The target is a TetR/AcrR family transcriptional regulator C-terminal domain-containing protein from unclassified Nonomuraea.

Target sequence: METDLLPTAARLPAWWPPRTTPPRRPPITLEGVLAGVRVPDADPRRWREQLEEATAGLREALLVDPGVARAALESPVCPQGVRVREGMLAIMRVAGLPEATRAAALTRLLLYAIADAAYQHAPDGRHPSLAACRHAPEGRHSRRASAPDAPCGECFRFGLKLLLDGLAAALPDRAG

Starting binder: MTKKEALKELKKDLKEAFKIMFEKAEKKAEKSKDSKKIKKKVEKFREYMYHLLEVFDDIIEELED

Backbone model:
Amino acid sequence: METDLLPTAARLPAWWPPRTTPPRRPPITLEGVLAGVRVPDADPRRWREQLEEATAGLREALLVDPGVARAALESPVCPQGVRVREGMLAIMRVAGLPEATRAAALTRLLLYAIADAAYQHAPDGRHPSLAACRHAPEGRHSRRASAPDAPCGECFRFGLKLLLDGLAAALPDRAG
Amino acid sequence: MTKKEALKELKKDLKEAFKIMFEKAEKKAEKSKDSKKIKKKVEKFREYMYHLLEVFDDIIEELED
Repeated sequence: METDLLPTAARLPAWWPPRTTPPRRPPITLEGVLAGVRVPDADPRRWREQLEEATAGLREALLVDPGVARAALESPVCPQGVRVREGMLAIMRVAGLPEATRAAALTRLLLYAIADAAYQHAPDGRHPSLAACRHAPEGRHSRRASAPDAPCGECFRFGLKLLLDGLAAALPDRAG
Repeated sequence: MTKKEALKELKKDLKEAFKIMFEKAEKKAEKSKDSKKIKKKVEKFREYMYHLLEVFDDIIEELED
């Protein structure tokens, strides 16, 4: 029904404004969004790149819908959430991050990605370029539309590198 | 723990992480040959951090009825 309606959805509310358009797709759910997040198989030679990929991929997935990003911040417990968390923990474990540190590191990476995704959806005008970084299904293609202030990704990547630098410093073999 | 309490704790943890990240970023900027360019990036990152923390305040406020 929902997927078959795309051609008939164009039965053209031609004489009515689109505001009356009913949903054509199943509701976007946190579980469904998280199912698309890729967490690579842990490789100790690539742990930093793998965590960067997983964290950035999580952020990108959550940019799909404001309700999903908020739901992840409020209660991320679900089967796909567990999969993502366990995969990232495996990367940290294989990299040699101490067990006492892994939970805090995981929480900070997840929280950072989720907070950014929720921020990009924030309805207030606190960020002047929020409209320029407007969320869409293909939001990843809007980097050209990002002004020099580039709130869509530049600051996120800057902070992510700092977080990963901190994790690298916590590795006993690599730091010392 | 309630949702509000959990969000306050998450905000506190993120704020502490940002404090450490910012201190490291400022030290890096002071030591760089391109310190002016890097300081501008750090200042932009500071604004970004502040806005991320405000997301928690907005959500917590919605829960305070």

All structures were predicted, and every binding outcome was inferred from them rather than measured.

## Variant 1: L14A and F45I

Mutations L14A and F45I sharply decreased predicted affinity relative to the starting binder. L14, on helix 1, had rested against target L111, and F45, on helix 2, against target F158, G159 and L162. The variant could not be placed reliably. Shrinking these side chains probably removed important hydrophobic contact, though neither mutation could be blamed alone.

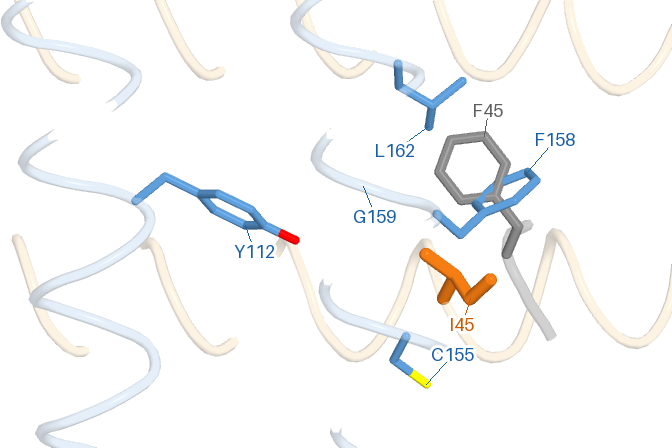
F45I near target F158, G159 and L162, with the old side chain gray, the new one orange and target residues blue. Dashes in these pictures mark polar contacts in a single prediction; some don't hold up in repeat predictions, and the text doesn't count them.

## Variant 2: K44S and F45Y

K44S with F45Y also gave a large predicted loss. On helix 2, serine gave up lysine's salt bridge to target E154 and its contact with C155. Tyrosine kept target F158 and G159 but lost L162, and the binder moved. The missing charge, a hydroxyl on a nonpolar patch, or both may have been responsible.

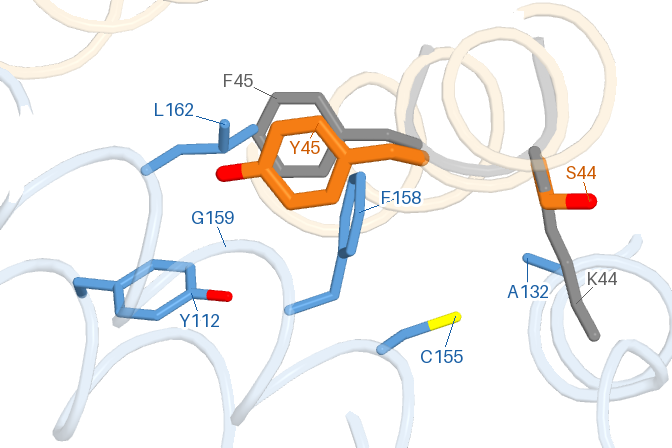
F45Y and K44S near target C155, F158 and L162, with the old binder overlaid on the new pose.

## Variant 3: K44A and E62R

K44A and E62R were predicted to diminish binding. Helix 2 lost its salt bridges to target E154 and R70, and the binder repositioned. A44 only grazed target C155, while R62 brought a positive charge near target R70, a plausible source of repulsion.

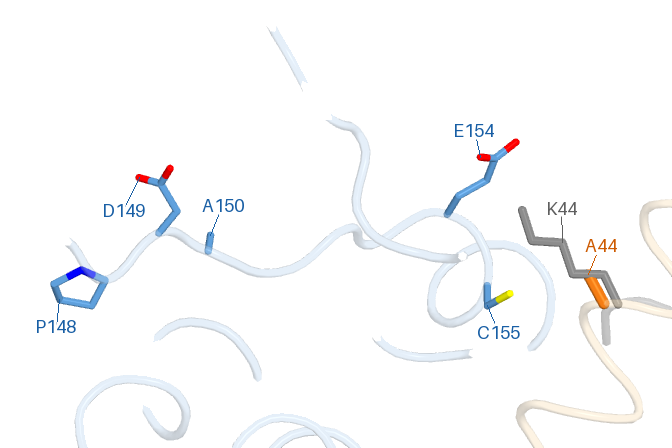
K44A near target E154 and C155.

## Variant 4: L10Y and L14V

Predicted affinity decreased steeply with L10Y and L14V. Both helix 1 leucines had leaned on target L111, and their replacement left no dependable model of the complex. Bulkier tyrosine and shorter, β-branched valine may have fitted poorly around that leucine.

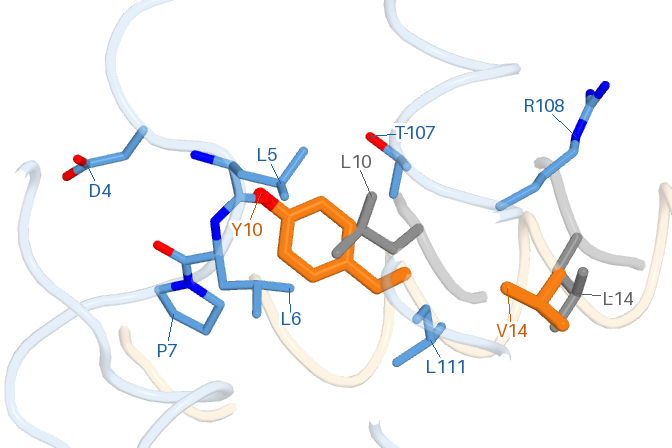
L10Y and L14V with target T107, R108 and L111.

## Variant 5: K44R and L52I

K44R and L52I produced a predicted gain and were carried forward. R44 preserved the salt bridge to target E154 and the contact with C155. Farther along helix 2, I52 traded target Y112 for A115 while keeping D116 and Y119, and binder Y48 gained a hydrogen bond to target Y112. Keeping charge and hydrophobicity while changing shape may have refined the fit.

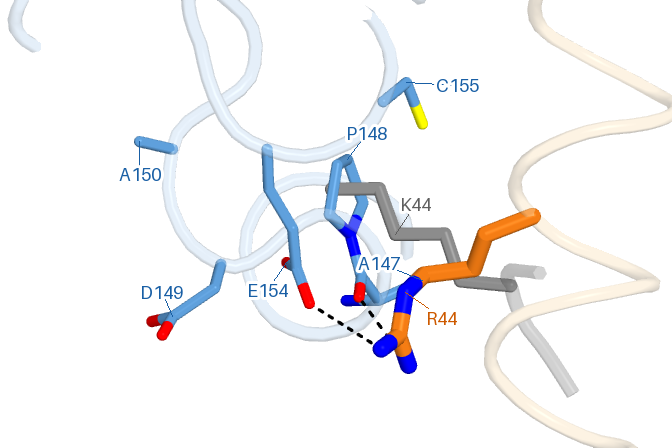
K44R near target E154 and C155.

## Variant 6: A17L and E54D

Adding A17L and E54D increased predicted affinity, making this the best design so far. On helix 1, leucine retained alanine's contact with target R108 and reached L163. On helix 2, D54 formed a salt bridge with target R126, whereas E54 had lacked a stable partner in variant 5. These additions apparently outweighed losses elsewhere, including binder D13's salt bridge to target R108.

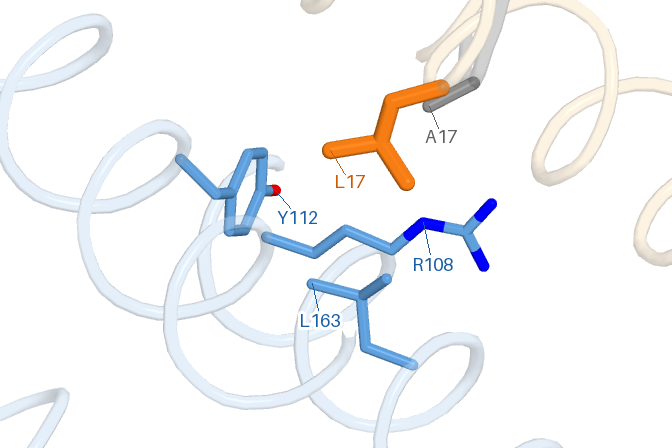
A17L near target R108, Y112 and L163.

## Variant 7: L14K and M21I

L14K and M21I were predicted to diminish binding greatly. K14 lost leucine's contacts with target L111 and A115, while I21 kept target L163 but lost Y112 and G159. The binder shifted, and its F18 and A25 also lost contacts. A charge at a nonpolar site and a shorter reach at position 21 may together have unseated helix 1.

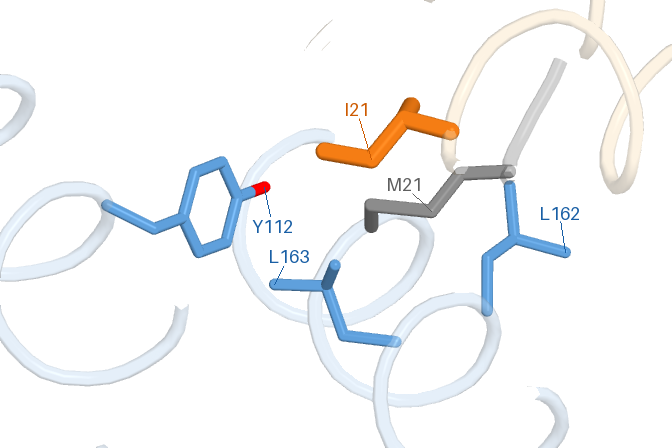
M21I near target Y112, L162 and L163, with the old binder overlaid on the new pose.

## Variant 8: K41Y and F56L

The helix 2 pair K41Y and F56L brought a predicted loss. K41 had lain against target F158, but tyrosine merely brushed E154. L56 kept target L73 without reaching A115, and the binder settled differently. Reduced packing at either position could explain the result.

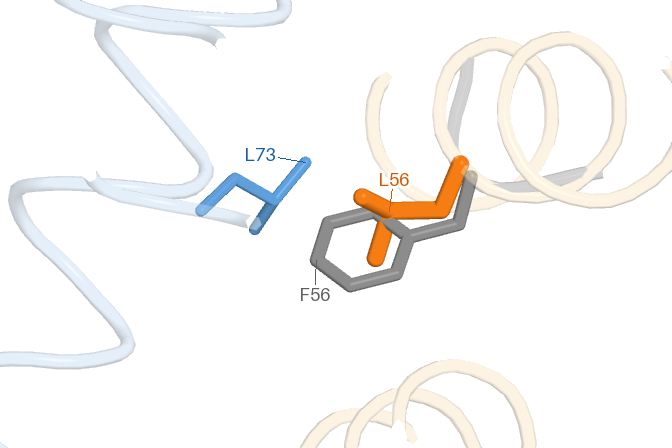
F56L near target L73, with the old binder overlaid on the new pose.

## Variant 9: K3A and D13E

K3A and D13E left predicted affinity essentially unchanged and were not kept. On helix 1, alanine removed the salt bridge to target E74, while the longer E13 made fuller contact with target L111. Either both changes mattered little or they offset each other.

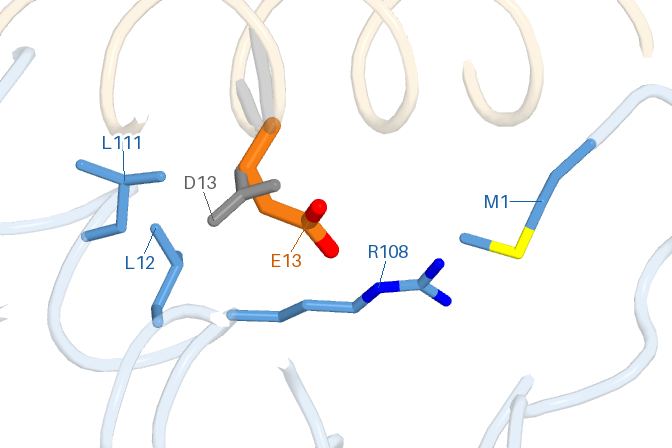
D13E near target R108 and L111, with the old binder overlaid on the new pose.

## Variant 10: K3R and I59V

A large predicted loss followed K3R and I59V. R3 lost the salt bridge to target E74, although variant 9 had tolerated its absence. V59, late in helix 2, kept target R70 and added L73. These local changes explained little, but binder L10, L14 and A25 all lost hydrophobic contacts, suggesting a loosened helix 1.

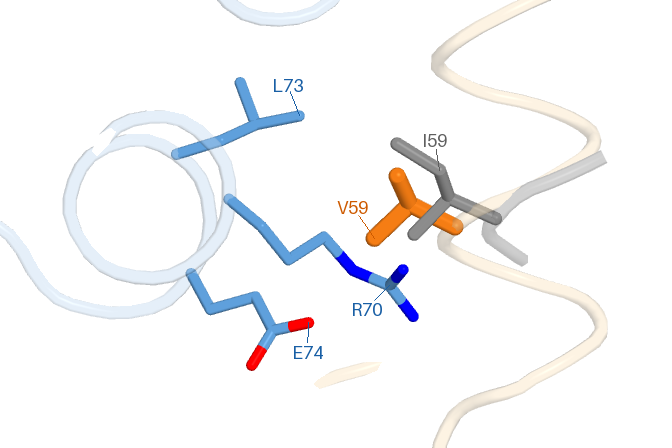
I59V near target R70, L73 and E74.

## Variant 11: A6R and L7V

A6R and L7V were predicted to boost binding, and both joined the best design so far. Early in helix 1, A6 had made no lasting contact, whereas arginine hydrogen-bonded to the backbone of target L73 and lay against E74. V7 touched target L73 more lightly than leucine had. The added contacts may have outweighed that reduced packing, though the mutations were not tested separately.

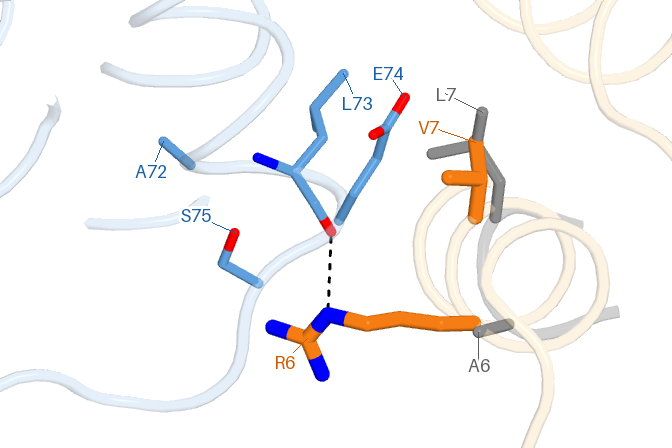
A6R and L7V near target A72, L73, E74 and S75.

## Variant 12: L17I and L63Y

Predicted affinity held steady with L17I and L63Y, so neither was retained. Isoleucine met target R108 as leucine had. In the binder's C-terminal loop, tyrosine turned a glancing contact with target E74 into packing and a hydrogen bond, without evident net benefit.

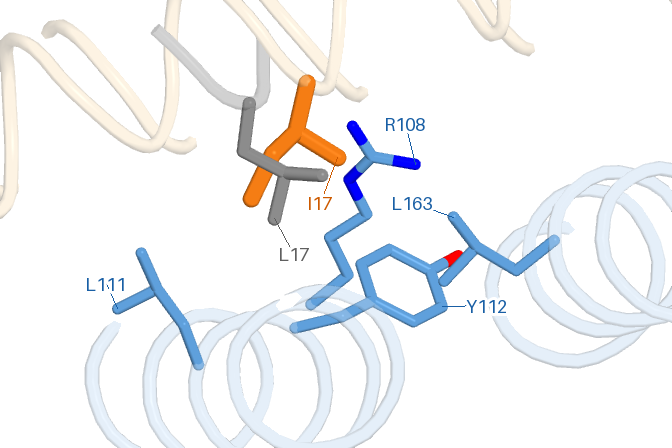
L17I near target R108, L111, Y112 and L163.

## Variant 13: R6S and A25V

R6S with A25V decreased predicted affinity. Serine lost arginine's contacts with target L73 and E74, while V25, later in helix 1, met target F158 and L162 just as alanine had. This was consistent with a useful role for R6, although a cost from the bulkier valine could not be excluded.

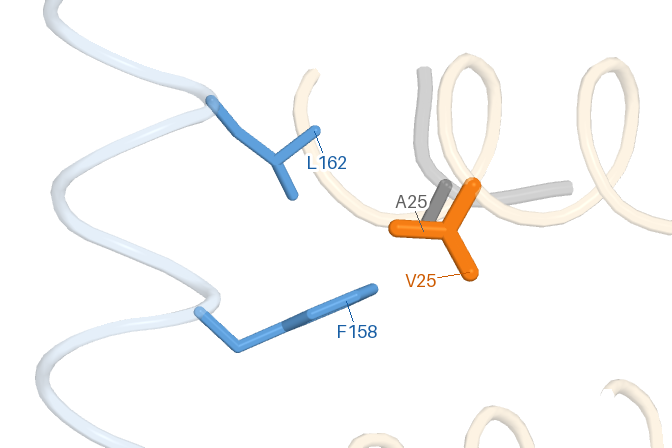
A25V near target F158 and L162.

## Variant 14: E47L and L63V

E47L and L63V made no appreciable difference to predicted binding and were dropped. On helix 2, L47 touched target L130 less than glutamate had, while V63, like leucine, only skimmed target R70 and E74. Both positions appeared peripheral.

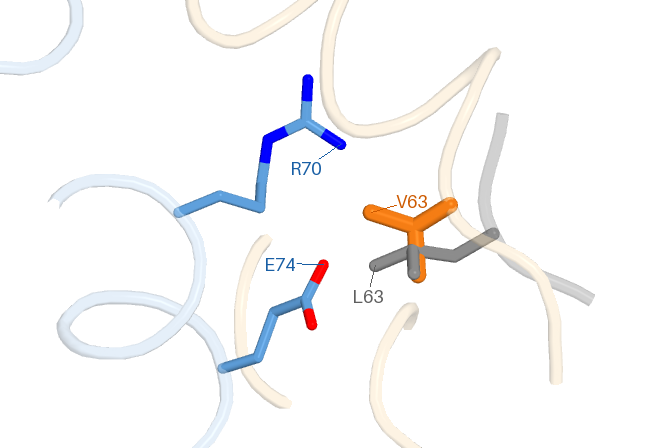
L63V near target R70 and E74.

## Variant 15: E47H and F56M

With E47H and F56M, predicted affinity stayed level, and the best design so far stood. H47 lost contact with target L130, and M56 kept target L73 but lost A115. Leucine had lost that same contact in variant 8, so its absence alone probably did not explain the earlier predicted loss.

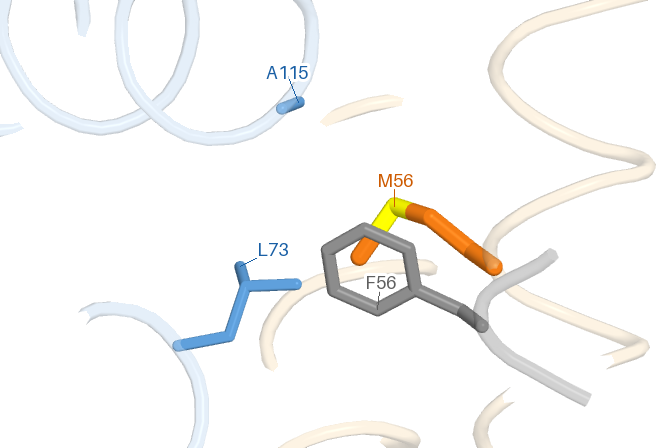
F56M near target L73 and A115.

## The final design

The best design overall was variant 11, carrying A6R, L7V, A17L, K44R, L52I and E54D. It showed a large predicted gain over the start and a confidently modelled interface.

Final binder: MTKKERVKELKKDLKELFKIMFEKAEKKAEKSKDSKKIKKKVERFREYMYHILDVFDDIIEELED

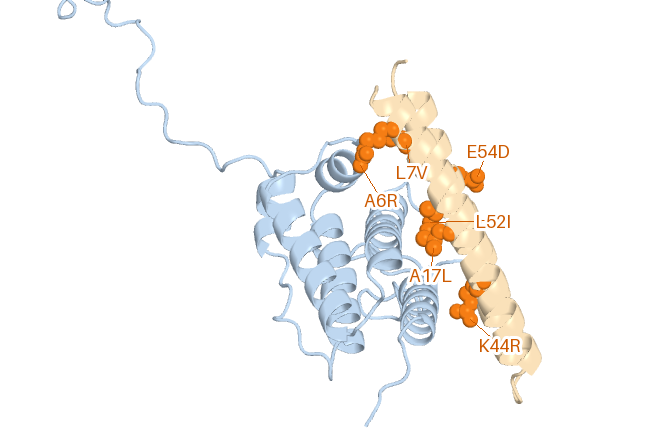
The final complex, with the target pale blue, the binder pale orange and side chains that differ from the start as orange spheres.

The predictions favor a hydrophobic face spanning both binder helices. On helix 1, leucines at 10, 14 and 17 cover target L73, L111, A115 and R108, while a long, flexible M21 reaches target Y112, G159 and L163. On helix 2, a nonpolar aromatic at 45 meets target F158 and L162, and isoleucine at 52 fits against target A115 and Y119. Binder Y48 and H51 hydrogen-bond to target D116 and H127, though neither was varied.

Around that face, the models favor complementary polar groups: arginine at 6 for the backbone of target L73, a positive charge at 44 for target E154, and acidic residues at 58 (untested) and 62 for target R126 and R70. Binder positions 47 and 63 appear tolerant. With the caution that mutations came in pairs, the predictions argue against shrinking or charging binder L14, replacing F45 with a smaller or more polar residue, and removing the charge at 44 or reversing it at 62.